Student: The target is a pyridoxamine 5'-phosphate oxidase-like FMN-binding protein from Halobacteria: MTDKLSQEEINTLLYESGVGVLALTDGTEAYSIPESFGYDGEKVYFQFVYTANSKKMRFLETTETATLTVYDENPTRSVLVQGSIEPVPGEDETKAATAIAENASIPTLNVYTETTPDEFTMDYYRLEPTAISGRQFSAFTPTPDDR

The starting nanobody, numbered sequentially rather than by an antibody scheme, is: QVQLVESGGGLVQPGGSLRLSCAASGFNFNKSIMNWVRQPPGKGLEWVSGILNHGSFKTYADSVEGRFTIIRDNDKKMVYLQMTSLKTEDTAVYYCAKDLGNIDPEVLSKMKVSSEGQGTQVTVSS

The two are predicted to dock like this:
């Protein structure tokens, strides 16, 4: 059984979740990757760390409409956020950083996490939603006595 | 404080199997992407595998796909790497990491292991 999520339930899931799967395309290939994000009630924010040869960034350039899928359990729920992804303008970088800090998980590795070589780029990007939908799924388990 | 503790490494012959474990604490594990990365002798860090917070979406480096399986147990706050058909090029120190999805693998290869990172050693040799 599936039920539509209300807008308030969608917002709650996006505020409380910090991870999802981002789907991109070059027109022929679909490319789906797990990403950490922030949410400000309107837009979704990412901090991407990449090099000049990044497949993700190439696919971002060719993708007109990206899809972010957010899935959680207890109860089983999914939200799809569709829209364009664009660089965050400089005047909005504090807003992006705030949304990410309040919502997304911070990367942790038992290695240098604060050292970034000069050839890396670290930029904020935002997804501007054009469509958002959510569903809740109910599990149905047959009782053993029915067998 | 976030803690990630790796174990299960060892010495194994080519074609052998090992299962690595990572015990996680100090963060909301159930809302985090978890990853395995490795550092071969004298080389930079190499991303190996990632798993989404609920476990239904898994990704692998081309060099290990079909041989390694990433698994998580959210109740026990554990991540595992089941390795089979091991090769000498799999020799490395293996590290568990959270939330590396936004960092491209090429960026990771340029990062250094901190003096506090222990990892777990896997040695594949005849």
């Amino acid at each position: 059984m599936t039920d539509k999520l209300s807008q308030e339930e969608i917002n709650t899931l996006l505020y409380e979740s910090g991870v999802g799967v981002l789907a991109l395309t070059d027109g022929t290939e679909a490319y789906s990757i797990p990403e950490s994000f922030g949410y400000d009630g309107e837009k979704v924010y990412f901090q991407f760390v990449y090099t000049a040869n990044s497949k993700k960034m190439r696919f971002l350039e060719t993708t007109e409409t990206a899809t972010l899928t957010v899935y959680d359990e207890n109860p089983t729920r999914s939200v799809l956020v569709q829209g364009s992804i664009e660089p965050v303008p400089g005047e909005d970088e504090t807003k992006a950083a705030t949304a990410i800090a309040e919502n997304a998980s911070i990367p942790t590795l038992n290695v240098y996490t604060e050292t970034t070589p000069d050839e890396f780029t670290m930029d904020y990007y935002r997804l501007e939603p054009t469509a958002i939908s959510g569903r809740q799924f109910s599990a149905f388990t047959p009782t053993p006595d029915d067998r | 404080q976030v803690q990630l503790v790796e174990s299960g490494g060892g010495l194994v012959q080519p074609g052998g199997s090992l299962r690595l474990s990572c015990a996680a604490s100090g963060f909301n594990f159930n809302k985090s992407i978890m990853n395995w990365v490795r550092q071969p002798p004298g080389k930079g860090l190499e991303w190996v595998s990632g798993i989404l917070n609920h476990g239904s979406f898994k990704t692998y480096a081309d060099s290990v796909e079909g041989r390694f399986t990433i698994i998580r147990d959210n109740d026990k706050k554990m991540v595992y790497l089941q390795m089979t058909s091991l090769k000498t090029e799999d020799t490395a120190v293996y590290y568990c990491a959270k939330d590396l999805g936004n960092i491209d693998p090429e960026v990771l290869s340029k990062m250094k292991v901190s003096s506090e990172g222990q990892g777990t050693q896997v040695t594949v040799s005849s």

Tutor: Every structure and binding change here comes from computation, not measurement.

Student: What does N102Q do in the binder's CDR3 loop?

Tutor: Predicted affinity is lower. In the parent, the best design so far, Asn102 hydrogen-bonds to target Glu35 and the backbone of Ser36 and Gln47. Glutamine keeps the amide but adds a carbon, which may spoil that geometry. The variant cannot be placed reliably on the target, so its contacts are unknown.

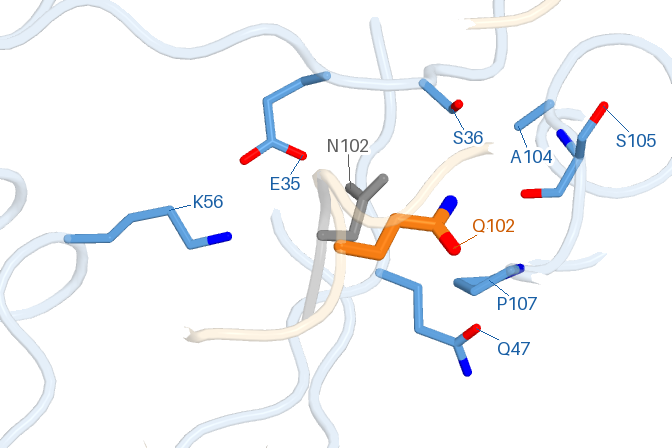
N102Q near target Glu35, Ser36 and Gln47, with the old side chain gray, the new one orange and target residues blue. Dashes in these pictures mark polar contacts in a single prediction; the discussion ignores those that don't recur across predictions.

Student: What about S114D, toward the end of CDR3?

Tutor: Predicted affinity is essentially unchanged, so the parent stays. Ser114 only grazes target Tyr112, whereas Asp114 forms a backbone-to-backbone hydrogen bond with target Asn110, which does not use the added charge. New packing elsewhere, including binder Leu52 against target Gly20, brings no clear net benefit.

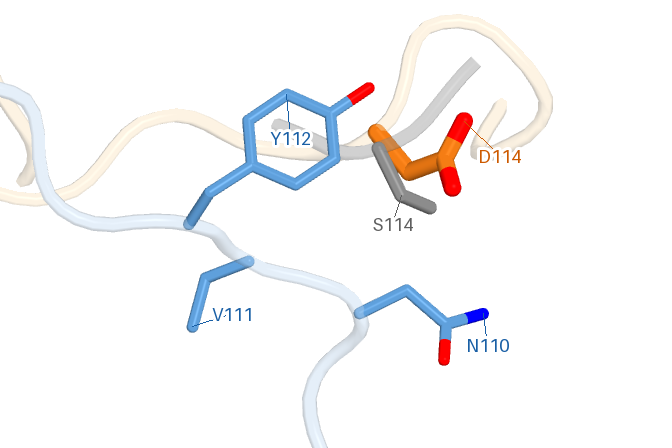
S114D beside target Asn110, Val111 and Tyr112.

Student: And L52Y, in CDR2?

Tutor: It is predicted to diminish binding. Leu52 rests against target Val19, a natural pairing of aliphatic side chains. The variant has no dependable bound structure, but tyrosine's larger, rigid ring may fit that spot poorly.

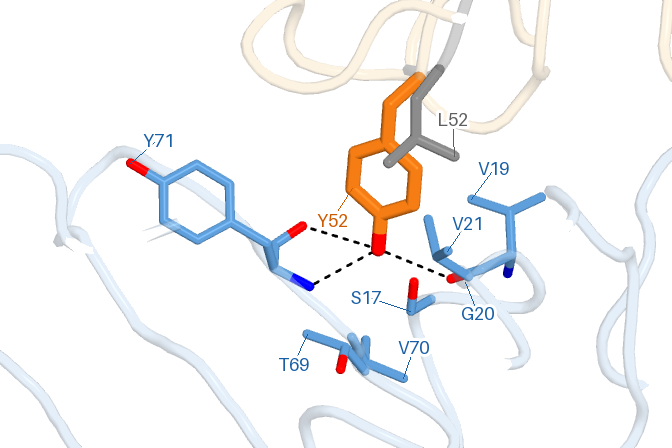
L52Y with target Val19, Gly20, Val21 and Tyr71.

Student: How does F57W fare in the same loop?

Tutor: Predicted affinity falls. Phe57 covers a largely nonpolar target patch of Val21, Ser32, Ile33 and Pro34. Tryptophan is also aromatic, but its double ring may be too broad here. That remains an inference, since the variant's placement is uncertain.

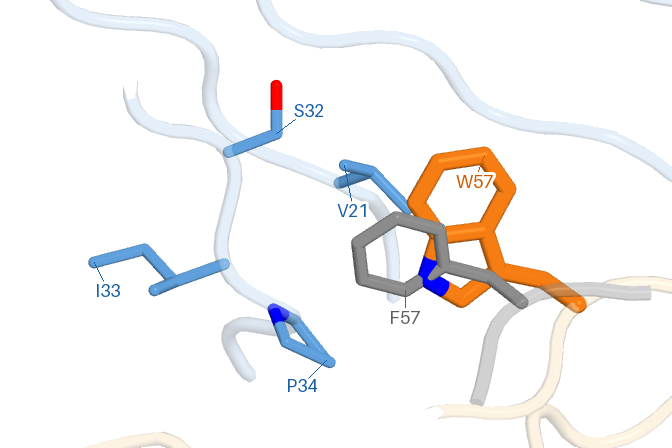
F57W with target Val21, Ser32, Ile33 and Pro34.

Student: What happens with G101H in CDR3?

Tutor: This variant has lower predicted affinity. Gly101 just brushes target Pro34, Glu35 and Lys56, and with histidine no convincing complex emerges. The loop may need glycine's small size or its backbone freedom.

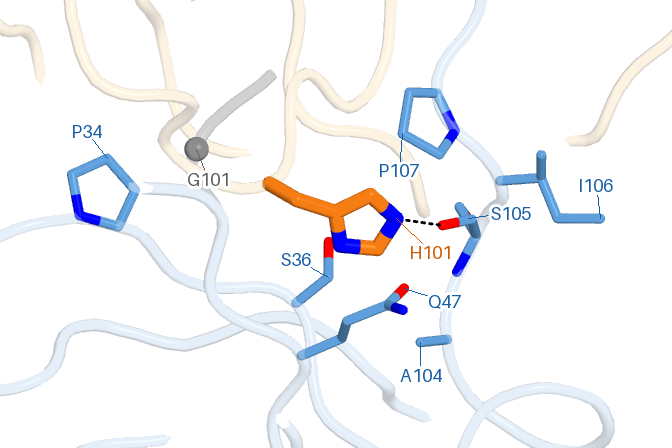
G101H near target Pro34, Ser36, Gln47 and Pro107.

Student: Suppose D99L and S114K are made together, at opposite ends of CDR3.

Tutor: The pair is predicted to boost binding, and this variant becomes the parent. Leu99 meets target Pro107 as aspartate does, but offers the ring a nonpolar neighbor. Lys114 turns a glancing contact with target Tyr112 into packing along Val111, Tyr112 and Thr113, plausibly helped by its length.

The loop's bonding also shifts: binder Leu100 gains hydrogen bonds to target Ser36, while binder Asn102 loses those to Glu35, Ser36 and Gln47. Neither edit can be credited alone.

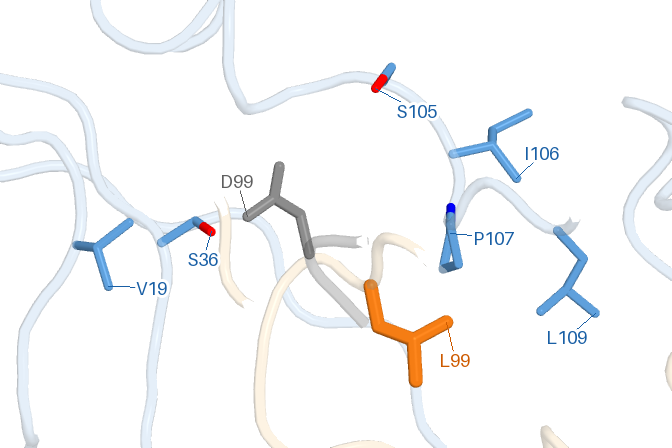
D99L with target Val19, Ser36, Pro107 and Leu109.

Student: What does L100V do to this parent?

Tutor: It lowers predicted affinity. Leu100 bonds to target Ser36 through its backbone and lies against Gln47 and Asn103, whereas Val100 contacts target Pro107 instead. Binder Asn102 regains some earlier bonds but loses its backbone pairing with target Pro34. Shorter and branched closer to the backbone, valine seems to seat the loop differently.

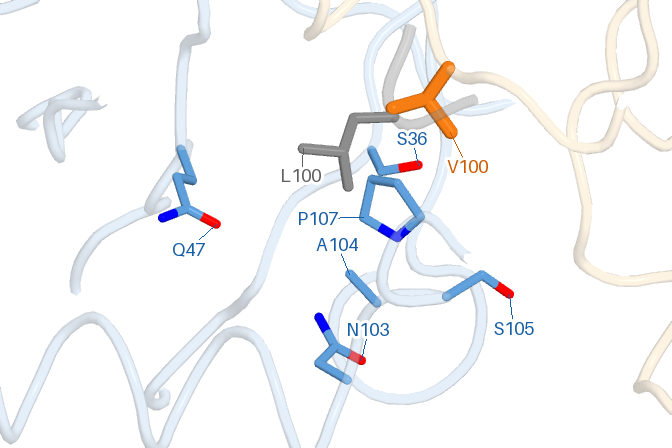
L100V among target Ser36, Gln47, Asn103 and Pro107.

Student: How about D104E with V107W, further along CDR3?

Tutor: Predicted affinity is far lower. Asp104 hydrogen-bonds to target Thr51 and touches Ser54, while Val107 nestles against target Val49, Tyr50 and Phe120. Glutamate might overreach the polar site, or tryptophan might crowd the hydrophobic one. With simultaneous edits and no trustworthy structure, the cause stays open.

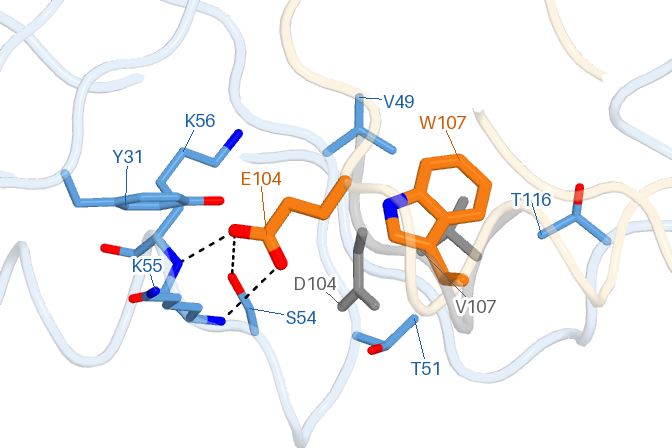
D104E and V107W near target Val49, Thr51, Ser54 and Lys56.

Student: And N102F together with K110G, also in CDR3?

Tutor: That combination is predicted to diminish binding. Phe102 preserves asparagine's contacts with target Ile33, Pro34 and Lys56. Gly110, however, gives up lysine's salt bridge to target Glu119 and its packing with Phe120, and binder Asp104 loses a bond to target Thr51. Removing lysine is a plausible cause, though this variant does not isolate it.

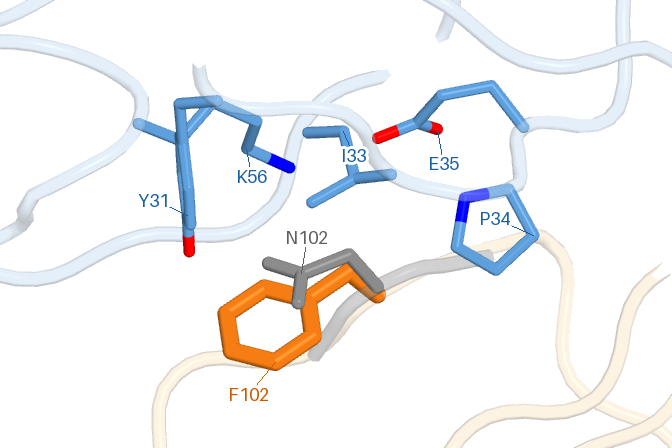
N102F with target Ile33, Pro34, Glu35 and Lys56.

Student: What comes of S115F, at the base of CDR3?

Tutor: Predicted affinity drops sharply. Ser115 has no persistent contact with the target, and the phenylalanine variant cannot be positioned with confidence, so the contacts do not explain the loss.

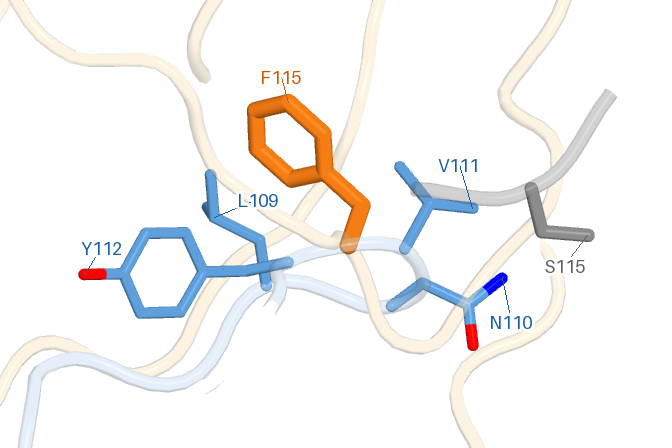
S115F laid onto the parent's pose, near target Leu109, Asn110, Val111 and Tyr112.

Student: What does K110L do by itself?

Tutor: It is predicted to diminish binding. Leu110 still touches target Glu119 and picks up Thr115, but the salt bridge and the Phe120 contact disappear. Binder Leu100 also loses its bonds to target Ser36. Taken with the glycine variant, this suggests that a long, positively charged side chain suits position 110.

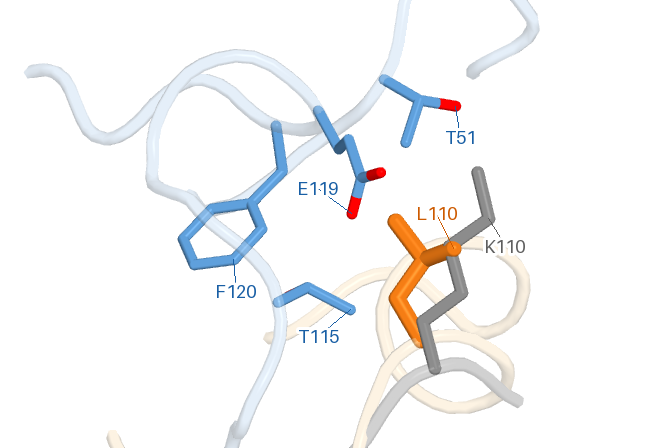
K110L with target Thr115, Glu119 and Phe120.

Student: How does S115Y compare with the parent?

Tutor: Its predicted affinity is lower. Where serine has no regular partner, Tyr115 merely skims target Asn110. The ring adds little to the interface, and the contacts offer no clear reason for the decline.

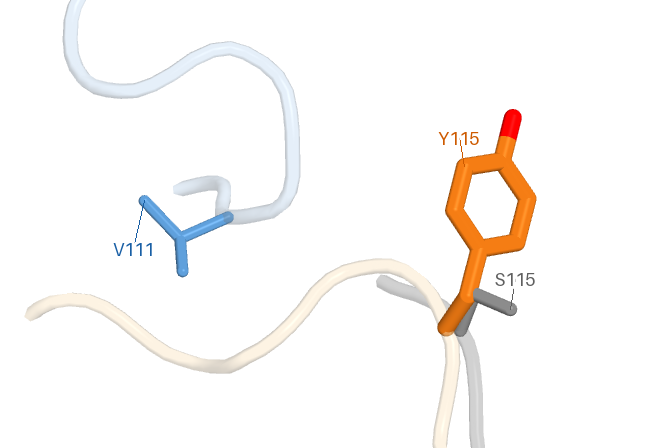
S115Y with target Val111.

Student: And S115V?

Tutor: Predicted affinity is much lower, and no reliable complex emerges. Serine has no lasting target contact to lose, yet phenylalanine, tyrosine and valine all do worse. A small polar residue may help the base of the loop keep its shape, though that is conjecture.

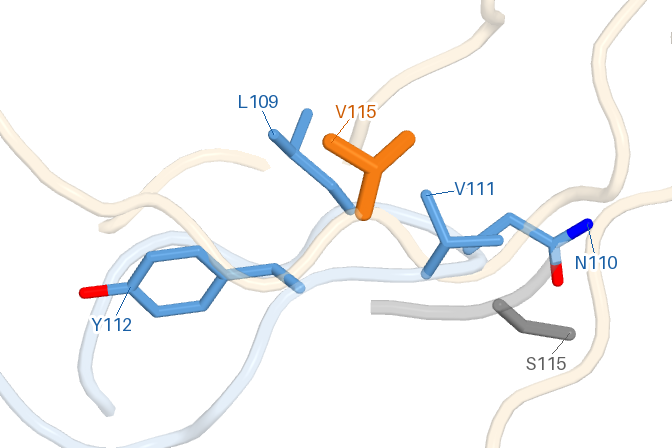
S115V laid onto the parent's pose, beside target Leu109, Asn110, Val111 and Tyr112.

Student: What happens when N102Q is made in the current parent?

Tutor: Predicted affinity is higher, and the edit is kept alongside D99L and S114K. Gln102 retains asparagine's contact with target Ile33 and its backbone bonds to Pro34 and Lys56. It adds packing against Lys56 and a bond from its own backbone to Glu35. Binder Leu52 and Phe57 gain packing too.

In the starting design, the Asn102 side chain has hydrogen bonds that this edit could disrupt. Here they are already gone, which may explain why the extra length now helps.

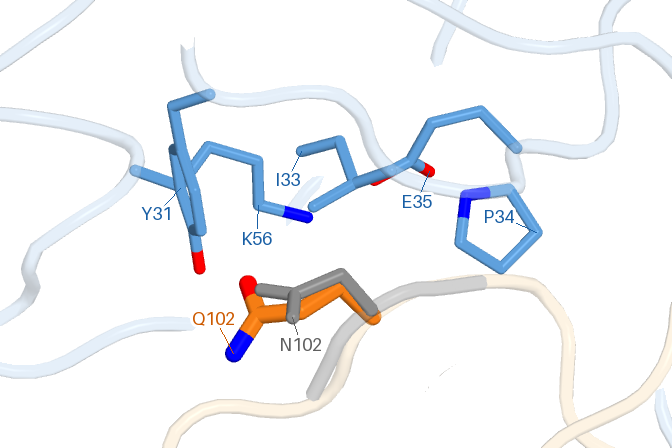
N102Q with target Tyr31, Ile33, Pro34, Glu35 and Lys56.

Student: What about V107M?

Tutor: It is predicted to diminish binding greatly. Met107 keeps valine's contacts with target Val49 and Phe120 but loses Tyr50. Over in CDR2, binder His54 loses target Glu73, and binder Phe57 loses target Ile33 and Pro34, suggesting a wider shift in how the nanobody sits.

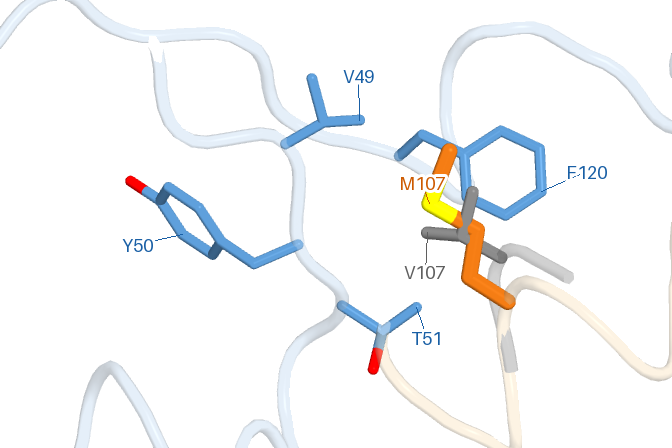
V107M among target Val49, Tyr50, Thr51 and Phe120.

Student: And V107Y?

Tutor: Predicted affinity is about the same, so valine stays. Tyr107 also keeps target Val49 and Phe120 and loses Tyr50, but it reaches Thr113, while binder Ser56 gains target Tyr71. Neither bulk nor the missing Tyr50 contact alone therefore explains methionine's result; the disturbance to CDR2 may matter more.

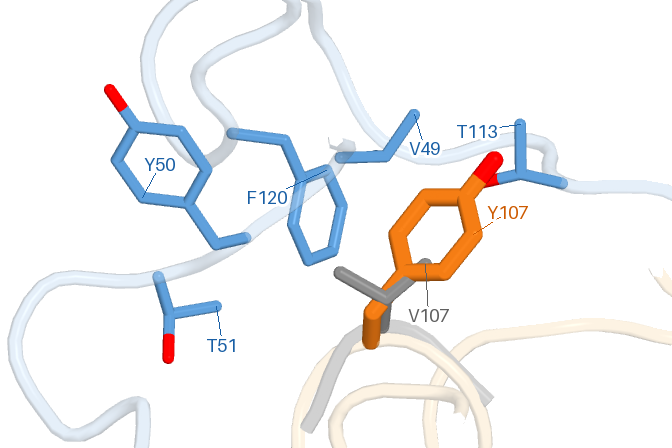
V107Y among target Val49, Tyr50, Thr113 and Phe120.

Student: What does S32V do in CDR1?

Tutor: It is predicted to boost binding and is carried forward. Ser32 hardly reaches target Ser105, whereas Val32 sits against target Pro107, whose ring probably suits a small hydrophobic partner. Binder Cys96 and Lys98 gain hydrogen bonds to target Asn110 and Thr108 respectively, although Lys98 and Leu99 give up some other contacts.

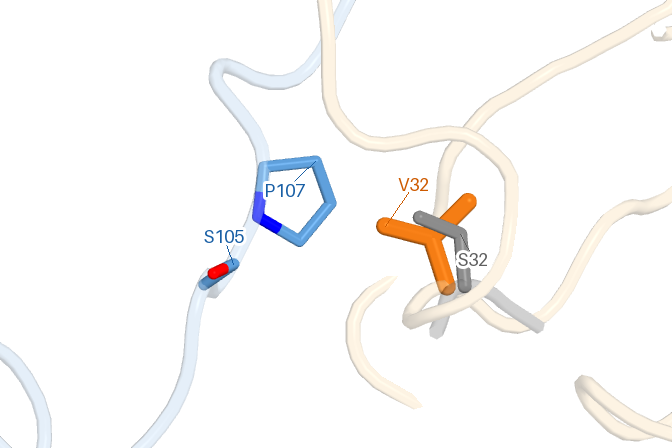
S32V beside target Ser105 and Pro107.

Student: How does L99I fare?

Tutor: Predicted affinity is far lower. In this parent, Leu99 lies against target Val111, while Ile99 makes only a faint contact with target Ser36. Binder Lys31, Phe57 and Cys96 lose contacts as well. Isoleucine matches leucine in size but branches nearer the backbone, so shape appears to matter beyond hydrophobicity.

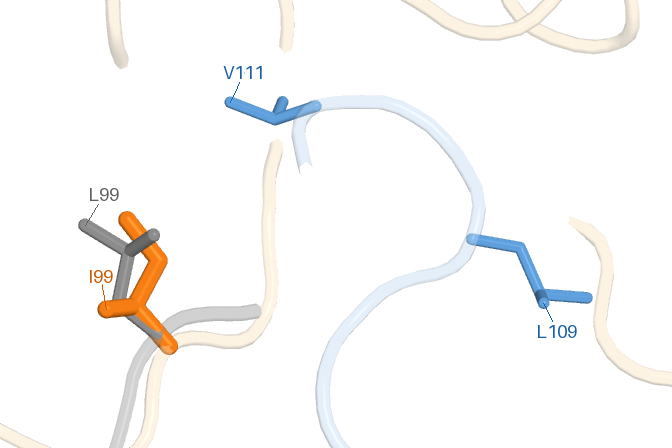
L99I with target Leu109 and Val111.

Student: Which design comes out best overall?

Tutor: The one carrying S32V, D99L, N102Q and S114K. Its predicted affinity is far higher than the starting design's, and its interface is modelled with confidence.

Its sequence is: QVQLVESGGGLVQPGGSLRLSCAASGFNFNKVIMNWVRQPPGKGLEWVSGILNHGSFKTYADSVEGRFTIIRDNDKKMVYLQMTSLKTEDTAVYYCAKLLGQIDPEVLSKMKVKSEGQGTQVTVSS

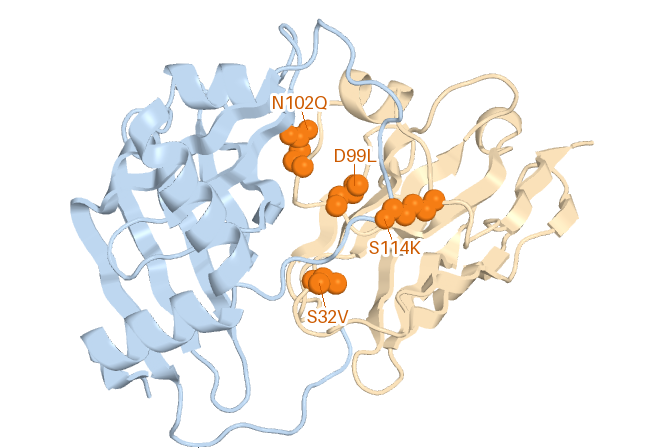
The whole final complex, with the target pale blue, the binder pale orange and side chains that differ from the start as orange spheres.

Student: So what does this target want from a binder?

Tutor: The predictions favor closely fitted nonpolar side chains: binder Val32 on target Pro107, Leu52 on target Val19, Phe57 on the target's Val21 and Pro34 patch, and Leu99 on target Val111. Binder position 107 accepts valine or tyrosine against target Val49 and Phe120.

They also favor a CDR3 that hydrogen-bonds through its backbone, from Leu100 to target Ser36, from Gln102 to target Pro34, Glu35 and Lys56, and from Lys114 to target Asn110. Charged side chains complete the interface, with binder Asp104 bonding to target Thr51 and Lys110 pairing with target Glu119. The individual contributions of Asp104 and Lys114 remain unresolved, and glutamine's advantage at 102 depends on the surrounding loop.

The predictions argue against larger rings at binder positions 52 and 57, histidine at 101, methionine at 107, removing the charge at 110, and bulkier residues at 115. Even isoleucine at 99 or valine at 100 lowers predicted affinity, so leucine is the favored shape at both.